# Designing an antibody Fv against FliW

The target is flagellar assembly factor FliW from Carboxydothermus hydrogenoformans: MFILRLFSPAFGEIEADESQIFSFPEGLPGFSHLKKFLLIRHRDNSPFFFLIAIDEPEIYFILIEPSRLLADYHVELSCEQQGLLHLSEETPVLSLNIVRIPPEAKEMIINLKAPVVFNLQEKIARQIILDADYPVRYPIPLSKVKEKADAGTK

The starting Fv, numbered sequentially along its heavy (H:) and light (L:) chains: VH: QVQLQQSGPGLVKPSQTLSLTCAISGDSVSSREAAWNWIRQSPSRGLEWLGRTTYRMNWNNDYAESVKSRITINPDTSKNQFSLQLNSVTPEDTAVYYCARDLYATAFMFGAFDIWGQGTMVTVSS VL: DIQMTQSPSSLSASVGDRVTITCRTSQYINSFLHWYQQKPGKAPKLLIYAVSTLQSGVPSRFSGSGSGTDFTLTISSLQPEDFATYYCQQSDTFGQGTKVEIK

Every structure and outcome described here is a computational prediction, not a measurement.

## The middle of CDR-H3

H:Phe108 lies against FliW's Arg100, Ile109, Asn111, Val136 and Arg137. What does H:Phe108Met do?

The design is about level with the start in the prediction, so the start remains the incumbent. The methionine cannot be placed reliably, leaving the tie unexplained.

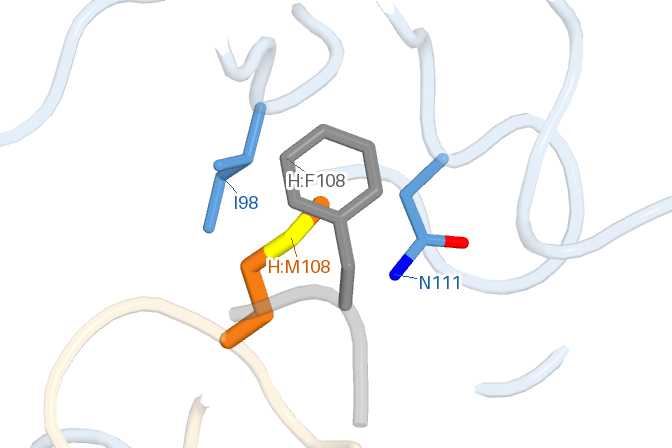
H:Phe108Met near target Ile98 and Asn111, with the old binder overlaid on the new pose, the old side chain gray, the new one orange and target residues blue. Here and below, any dashes link polar atoms that lie close in one sampled model; the text follows the consensus of the predictions, so the two can differ.

H:Ala105 only grazes the target's Phe31 and Phe61. How does the longer, polar side chain of H:Ala105Gln fare?

The modelled interaction stays much the same, and alanine is retained. The pose is too uncertain to say what the glutamine touches.

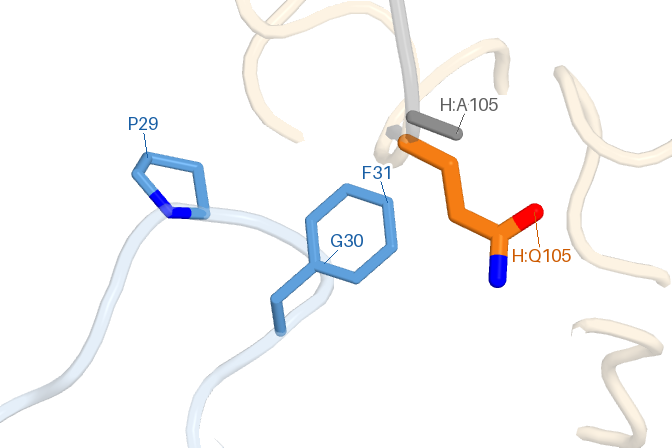
H:Ala105Gln with target Pro29, Gly30 and Phe31.

What if H:Ala105Tyr puts an aromatic ring in place of that same alanine?

There is no clear predicted gain or loss, and the incumbent stands. Again the pose is unreliable, so it offers no evidence of stacking against the target's phenylalanines.

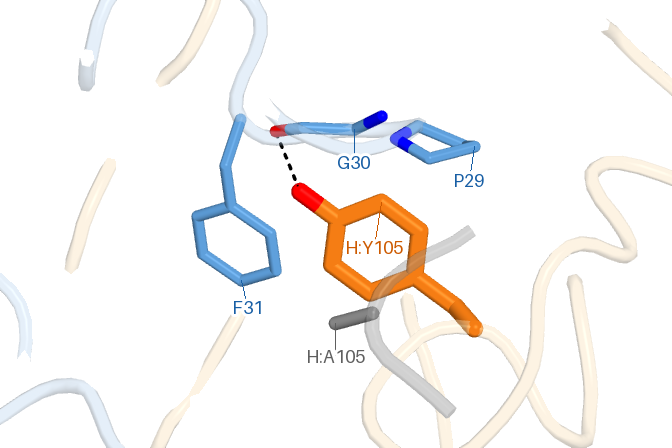
H:Ala105Tyr with target Pro29, Gly30 and Phe31.

And what if H:Ala105Glu gives this lightly engaged position a negative charge?

The modelled interaction gets stronger, and this design becomes the incumbent. The glutamate forms a salt bridge with target Arg137. Nearby, H:Thr106 now meets target Phe61, the H:Ala107 backbone hydrogen-bonds to target Gln127, and H:Phe108 reaches target Ile98. Since the similarly sized but neutral glutamine makes no difference, charge is the likely cause.

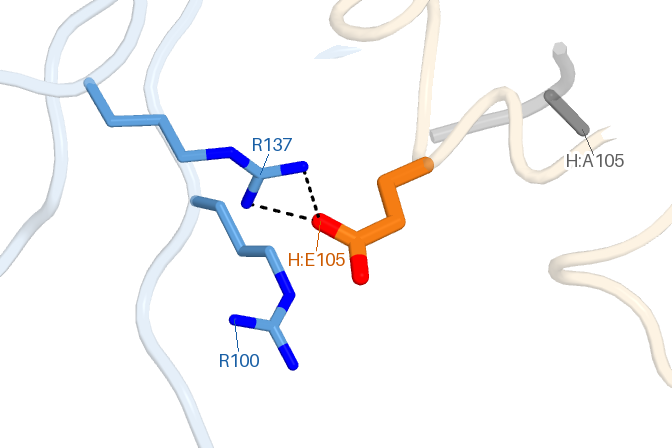
H:Ala105Glu with target Arg100 and Arg137, the old binder overlaid on the new pose.

## CDR-H2 and the aromatics of CDR-H3 and CDR-L1

H:Asn60 in CDR-H2 rests on target His33, and H:Phe110 in CDR-H3 on target Pro29 and Gln127. What follows from H:Asn60Leu together with H:Phe110Leu?

The pair roughly ties with the incumbent by the score and is not kept. H:Leu60 still meets His33, while H:Leu110 merely brushes target Arg137. Elsewhere, H:Arg32 gains a salt bridge to target Glu58 and H:Ala107 loses its bond to Gln127. Such exchanges may cancel out.

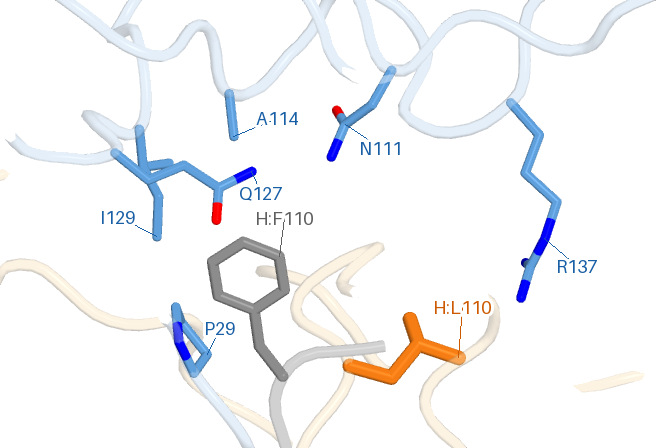
H:Phe110Leu amid target residues including Pro29, Gln127 and Arg137.

L:Phe32 in CDR-L1 touches the target's Lys113, Ile129 and Val136. How does L:Phe32Ile fare alongside H:Asn60Tyr, which replaces the asparagine on target His33?

Neither design pulls ahead in the prediction, so the incumbent stays. The pose shifts, with H:Tyr60 hydrogen-bonding to target Glu58 and L:Ile32 keeping only Ile129. New heavy-chain contacts may offset the lost packing, though the edits cannot be judged separately.

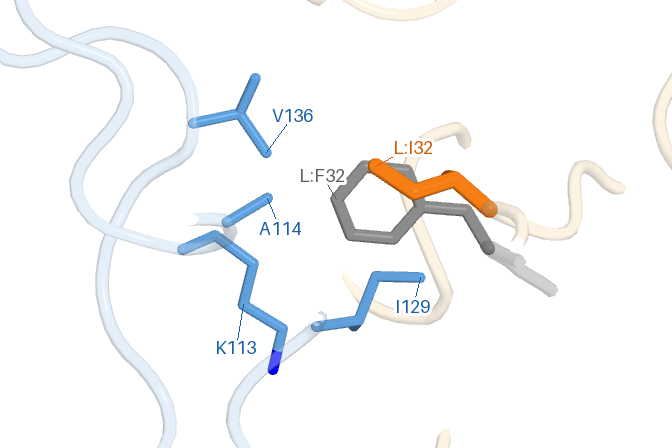
L:Phe32Ile with target Lys113, Ala114, Ile129 and Val136.

H:Phe110Trp enlarges the ring on target Pro29 and Gln127, while L:Phe32Tyr adds a hydroxyl to the ring on target Lys113, Ile129 and Val136. What is their joint effect?

The predicted gain is large, and both edits join H:Ala105Glu in the incumbent. The tryptophan keeps the old contacts and adds Ile129. The tyrosine gives up Lys113, stays on Ile129 and Val136, and hydrogen-bonds to target Asn111, as the H:Ala107 backbone now does too. Broader hydrophobic coverage and added hydrogen bonding plausibly help, but neither edit can be credited alone.

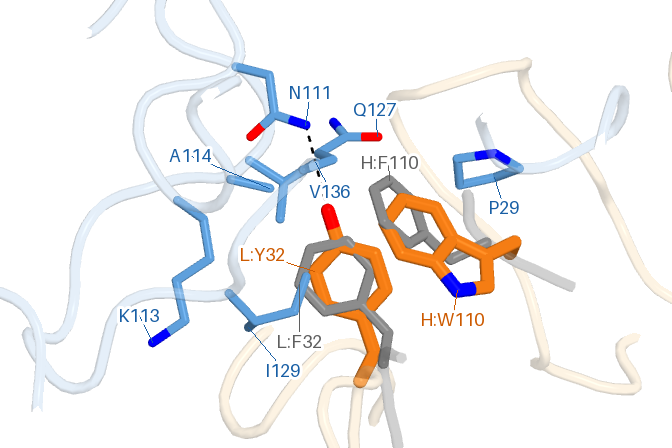
L:Phe32Tyr and H:Phe110Trp amid target residues including Pro29, Asn111, Gln127, Ile129 and Val136.

## The tip of CDR-H3

H:Thr106 sits against target Phe31 and Phe61. What comes of the much bulkier H:Thr106Trp?

The modelled interface holds steady, and threonine stays. Tryptophan keeps both phenylalanines, adds target Ile59 and hydrogen-bonds to the backbone of target Tyr60. However, H:Ala107 loses target Ile98 and Asn111, and H:Phe108 loses target Val136, suggesting that the bulk fits at its neighbours' expense.

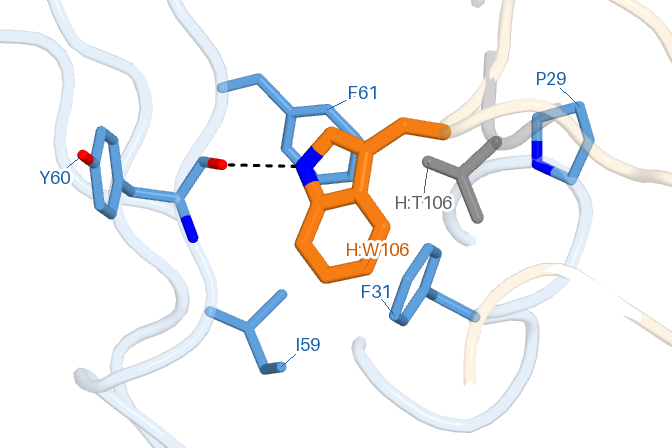
H:Thr106Trp with target Pro29, Phe31, Ile59, Tyr60 and Phe61.

H:Ala107 touches target Phe61 and Ile98, and its backbone hydrogen-bonds to target Asn111 and Gln127. Does H:Ala107Thr change the picture?

By the score it is about equal to the incumbent, and it is not carried forward. Threonine preserves those contacts and adds target Leu28, while H:Arg56 loses a hydrogen bond to the backbone of target Gly30. The trade appears to be even.

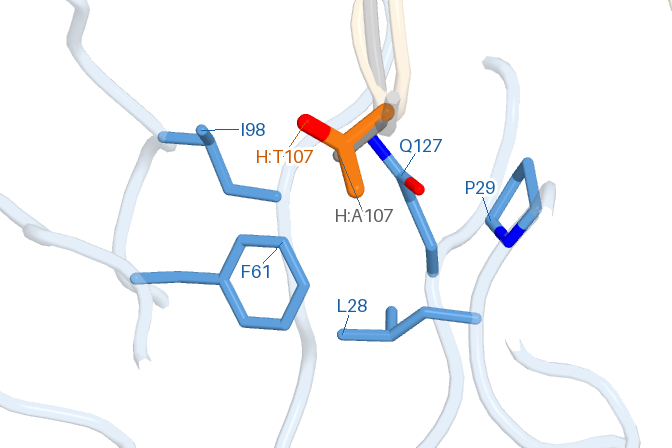
H:Ala107Thr with target Leu28, Pro29, Phe61, Ile98 and Gln127.

H:Phe108 now nestles among the target's strand residues Ile98, Val99, Arg100, Ile109 and Ile110, along with Asn111 and Val136. What happens with H:Phe108Trp?

The modelled interface deteriorates sharply, so phenylalanine remains. Tryptophan reaches the same residues except Val136, but H:Arg56 loses target Gly30 and Phe31, and H:Ala107 loses target Phe61. The larger ring probably fits this site only by disturbing how the rest of the heavy chain sits.

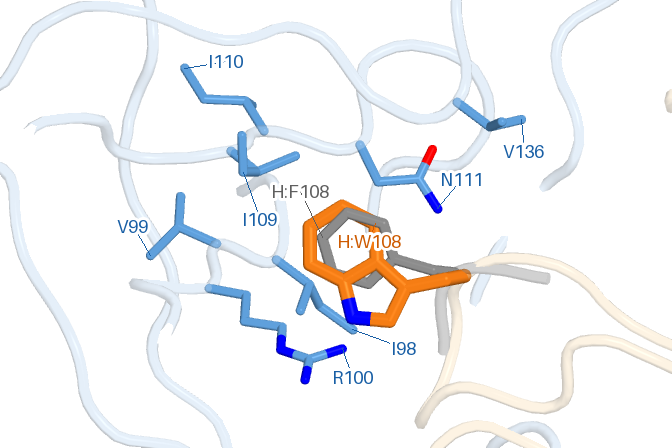
H:Phe108Trp with target Ile98, Val99, Arg100, Ile109, Ile110, Asn111 and Val136.

H:Ala107Gly removes the methyl group that touches target Phe61 and Ile98. Where does that leave the design?

It comes out ahead in the prediction and becomes the incumbent. The side-chain packing disappears, but the backbone bonds to target Asn111 and Gln127 persist. H:Asp62 gains a hydrogen bond to target Ser32, while L:Ser52 loses one to target Asp133. These contacts do not readily explain the gain, though glycine may let the loop adopt a less strained shape.

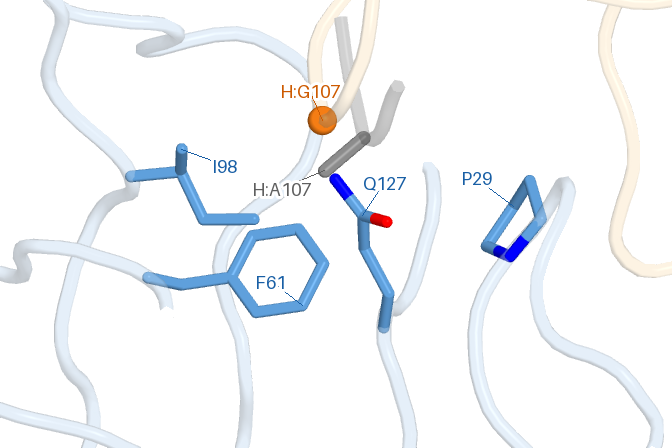
H:Ala107Gly with target Pro29, Phe61, Ile98 and Gln127.

H:Asn60 still rests on target His33, and H:Phe108 still fills its site around target Ile98 and Ile109. What do H:Asn60Ser and H:Phe108Met do together?

The modelled interaction gets much weaker, and neither edit is kept. In a shifted pose, serine scarcely reaches His33, methionine holds only target Ile98 and Asn111, and H:Tyr104 loses its bond to the backbone of target Pro29. Losing the ring's broad packing is a tempting explanation, but H:Phe108Met alone is neutral in the starting design. The ring may matter more in the edited loop, or the serine may contribute.

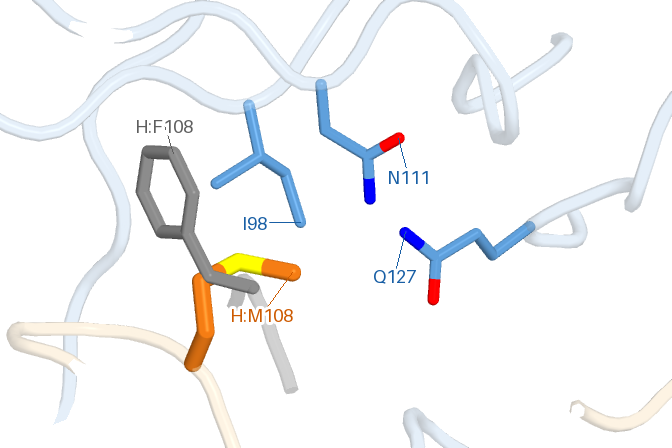
H:Phe108Met with target Ile98, Asn111 and Gln127, the old binder overlaid on the new pose.

## CDR-L1 beside CDR-H3

L:Asn30 touches target Leu84 and Ile128 and hydrogen-bonds to the backbone of target Gln127 and Ile129, while H:Thr106 lies on target Phe31 and Phe61. How does L:Asn30Thr combined with H:Thr106Met compare?

The result is a large predicted loss, and the incumbent is unchanged. No dependable pose emerges. Threonine may be unable to reproduce the asparagine's bonds to the target backbone, but either edit could be responsible.

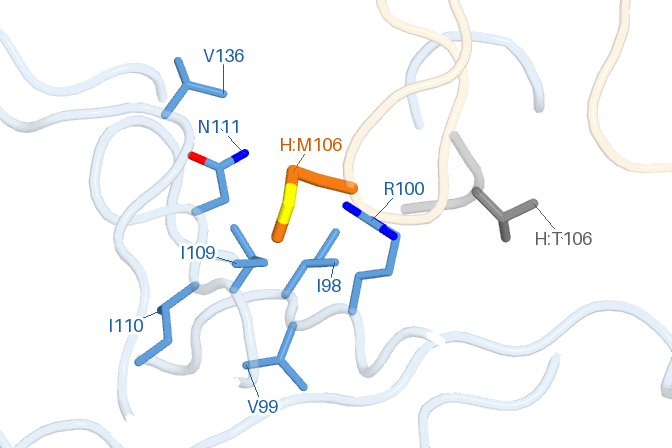
H:Thr106Met amid target residues including Ile98, Arg100, Ile109 and Asn111, the old binder overlaid on the new pose.

L:Ser31 makes only glancing contact with target Ile129. What does L:Ser31Trp bring?

This design is inferior by the score and is set aside. For all its size, tryptophan also just skims Ile129. H:Glu105 and H:Thr106 gain contacts with target Arg100, but H:Asp62 loses target Ser32 and H:Thr106 loses target Phe31. The ring seems to unsettle other contacts while adding little of its own.

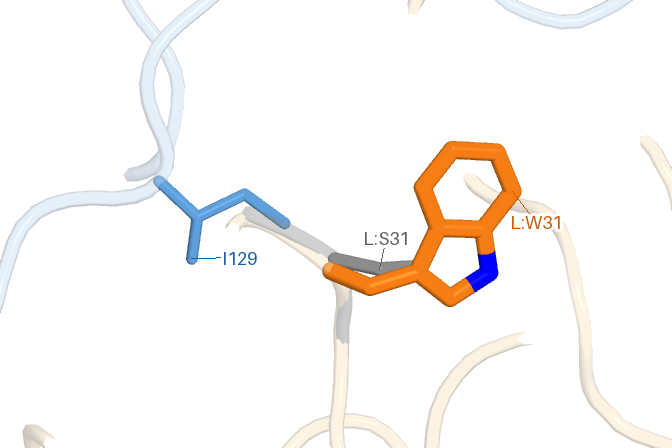
L:Ser31Trp with target Ile129.

## The whole interface

The best design overall, far ahead of the start in the prediction and with a confidently modelled interface, carries H:Ala105Glu, H:Ala107Gly, H:Phe110Trp and L:Phe32Tyr: VH: QVQLQQSGPGLVKPSQTLSLTCAISGDSVSSREAAWNWIRQSPSRGLEWLGRTTYRMNWNNDYAESVKSRITINPDTSKNQFSLQLNSVTPEDTAVYYCARDLYETGFMWGAFDIWGQGTMVTVSS VL: DIQMTQSPSSLSASVGDRVTITCRTSQYINSYLHWYQQKPGKAPKLLIYAVSTLQSGVPSRFSGSGSGTDFTLTISSLQPEDFATYYCQQSDTFGQGTKVEIK

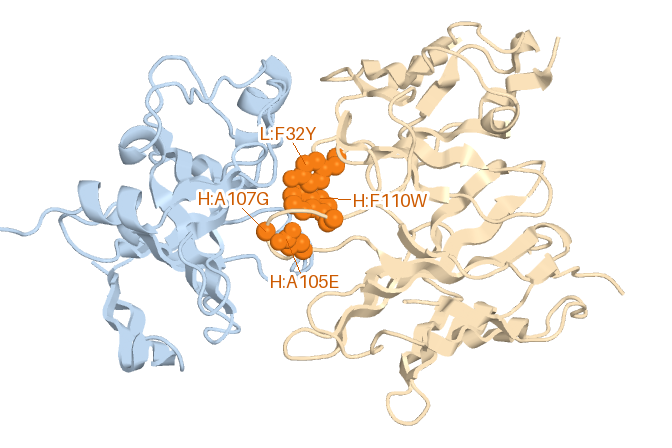
The final complex, with FliW pale blue, the binder pale orange and side chains that differ from the start as orange spheres.

The predictions favor an interface centred on CDR-H3. H:Glu105 supplies a negative charge that pairs with target Arg100 and Arg137 in the final model. H:Gly107 offers backbone hydrogen bonds to target Asn111 and Gln127 without needing a side chain, and H:Phe108 lays a ring of moderate size across the target strands bearing Ile98 and Ile109.

Around that centre, they favor the aromatic pair H:Trp110 and L:Tyr32 on target Ile129, with the amide of L:Asn30 retained against the adjacent target backbone and the small H:Thr106 on target Phe31 and Phe61. They argue against tryptophan in place of H:Phe108 or L:Ser31, against H:Asn60Ser with H:Phe108Met, and against H:Thr106Met with L:Asn30Thr. Extra bulk alone is no reliable route to a predicted gain here, since new local contacts often come with losses elsewhere.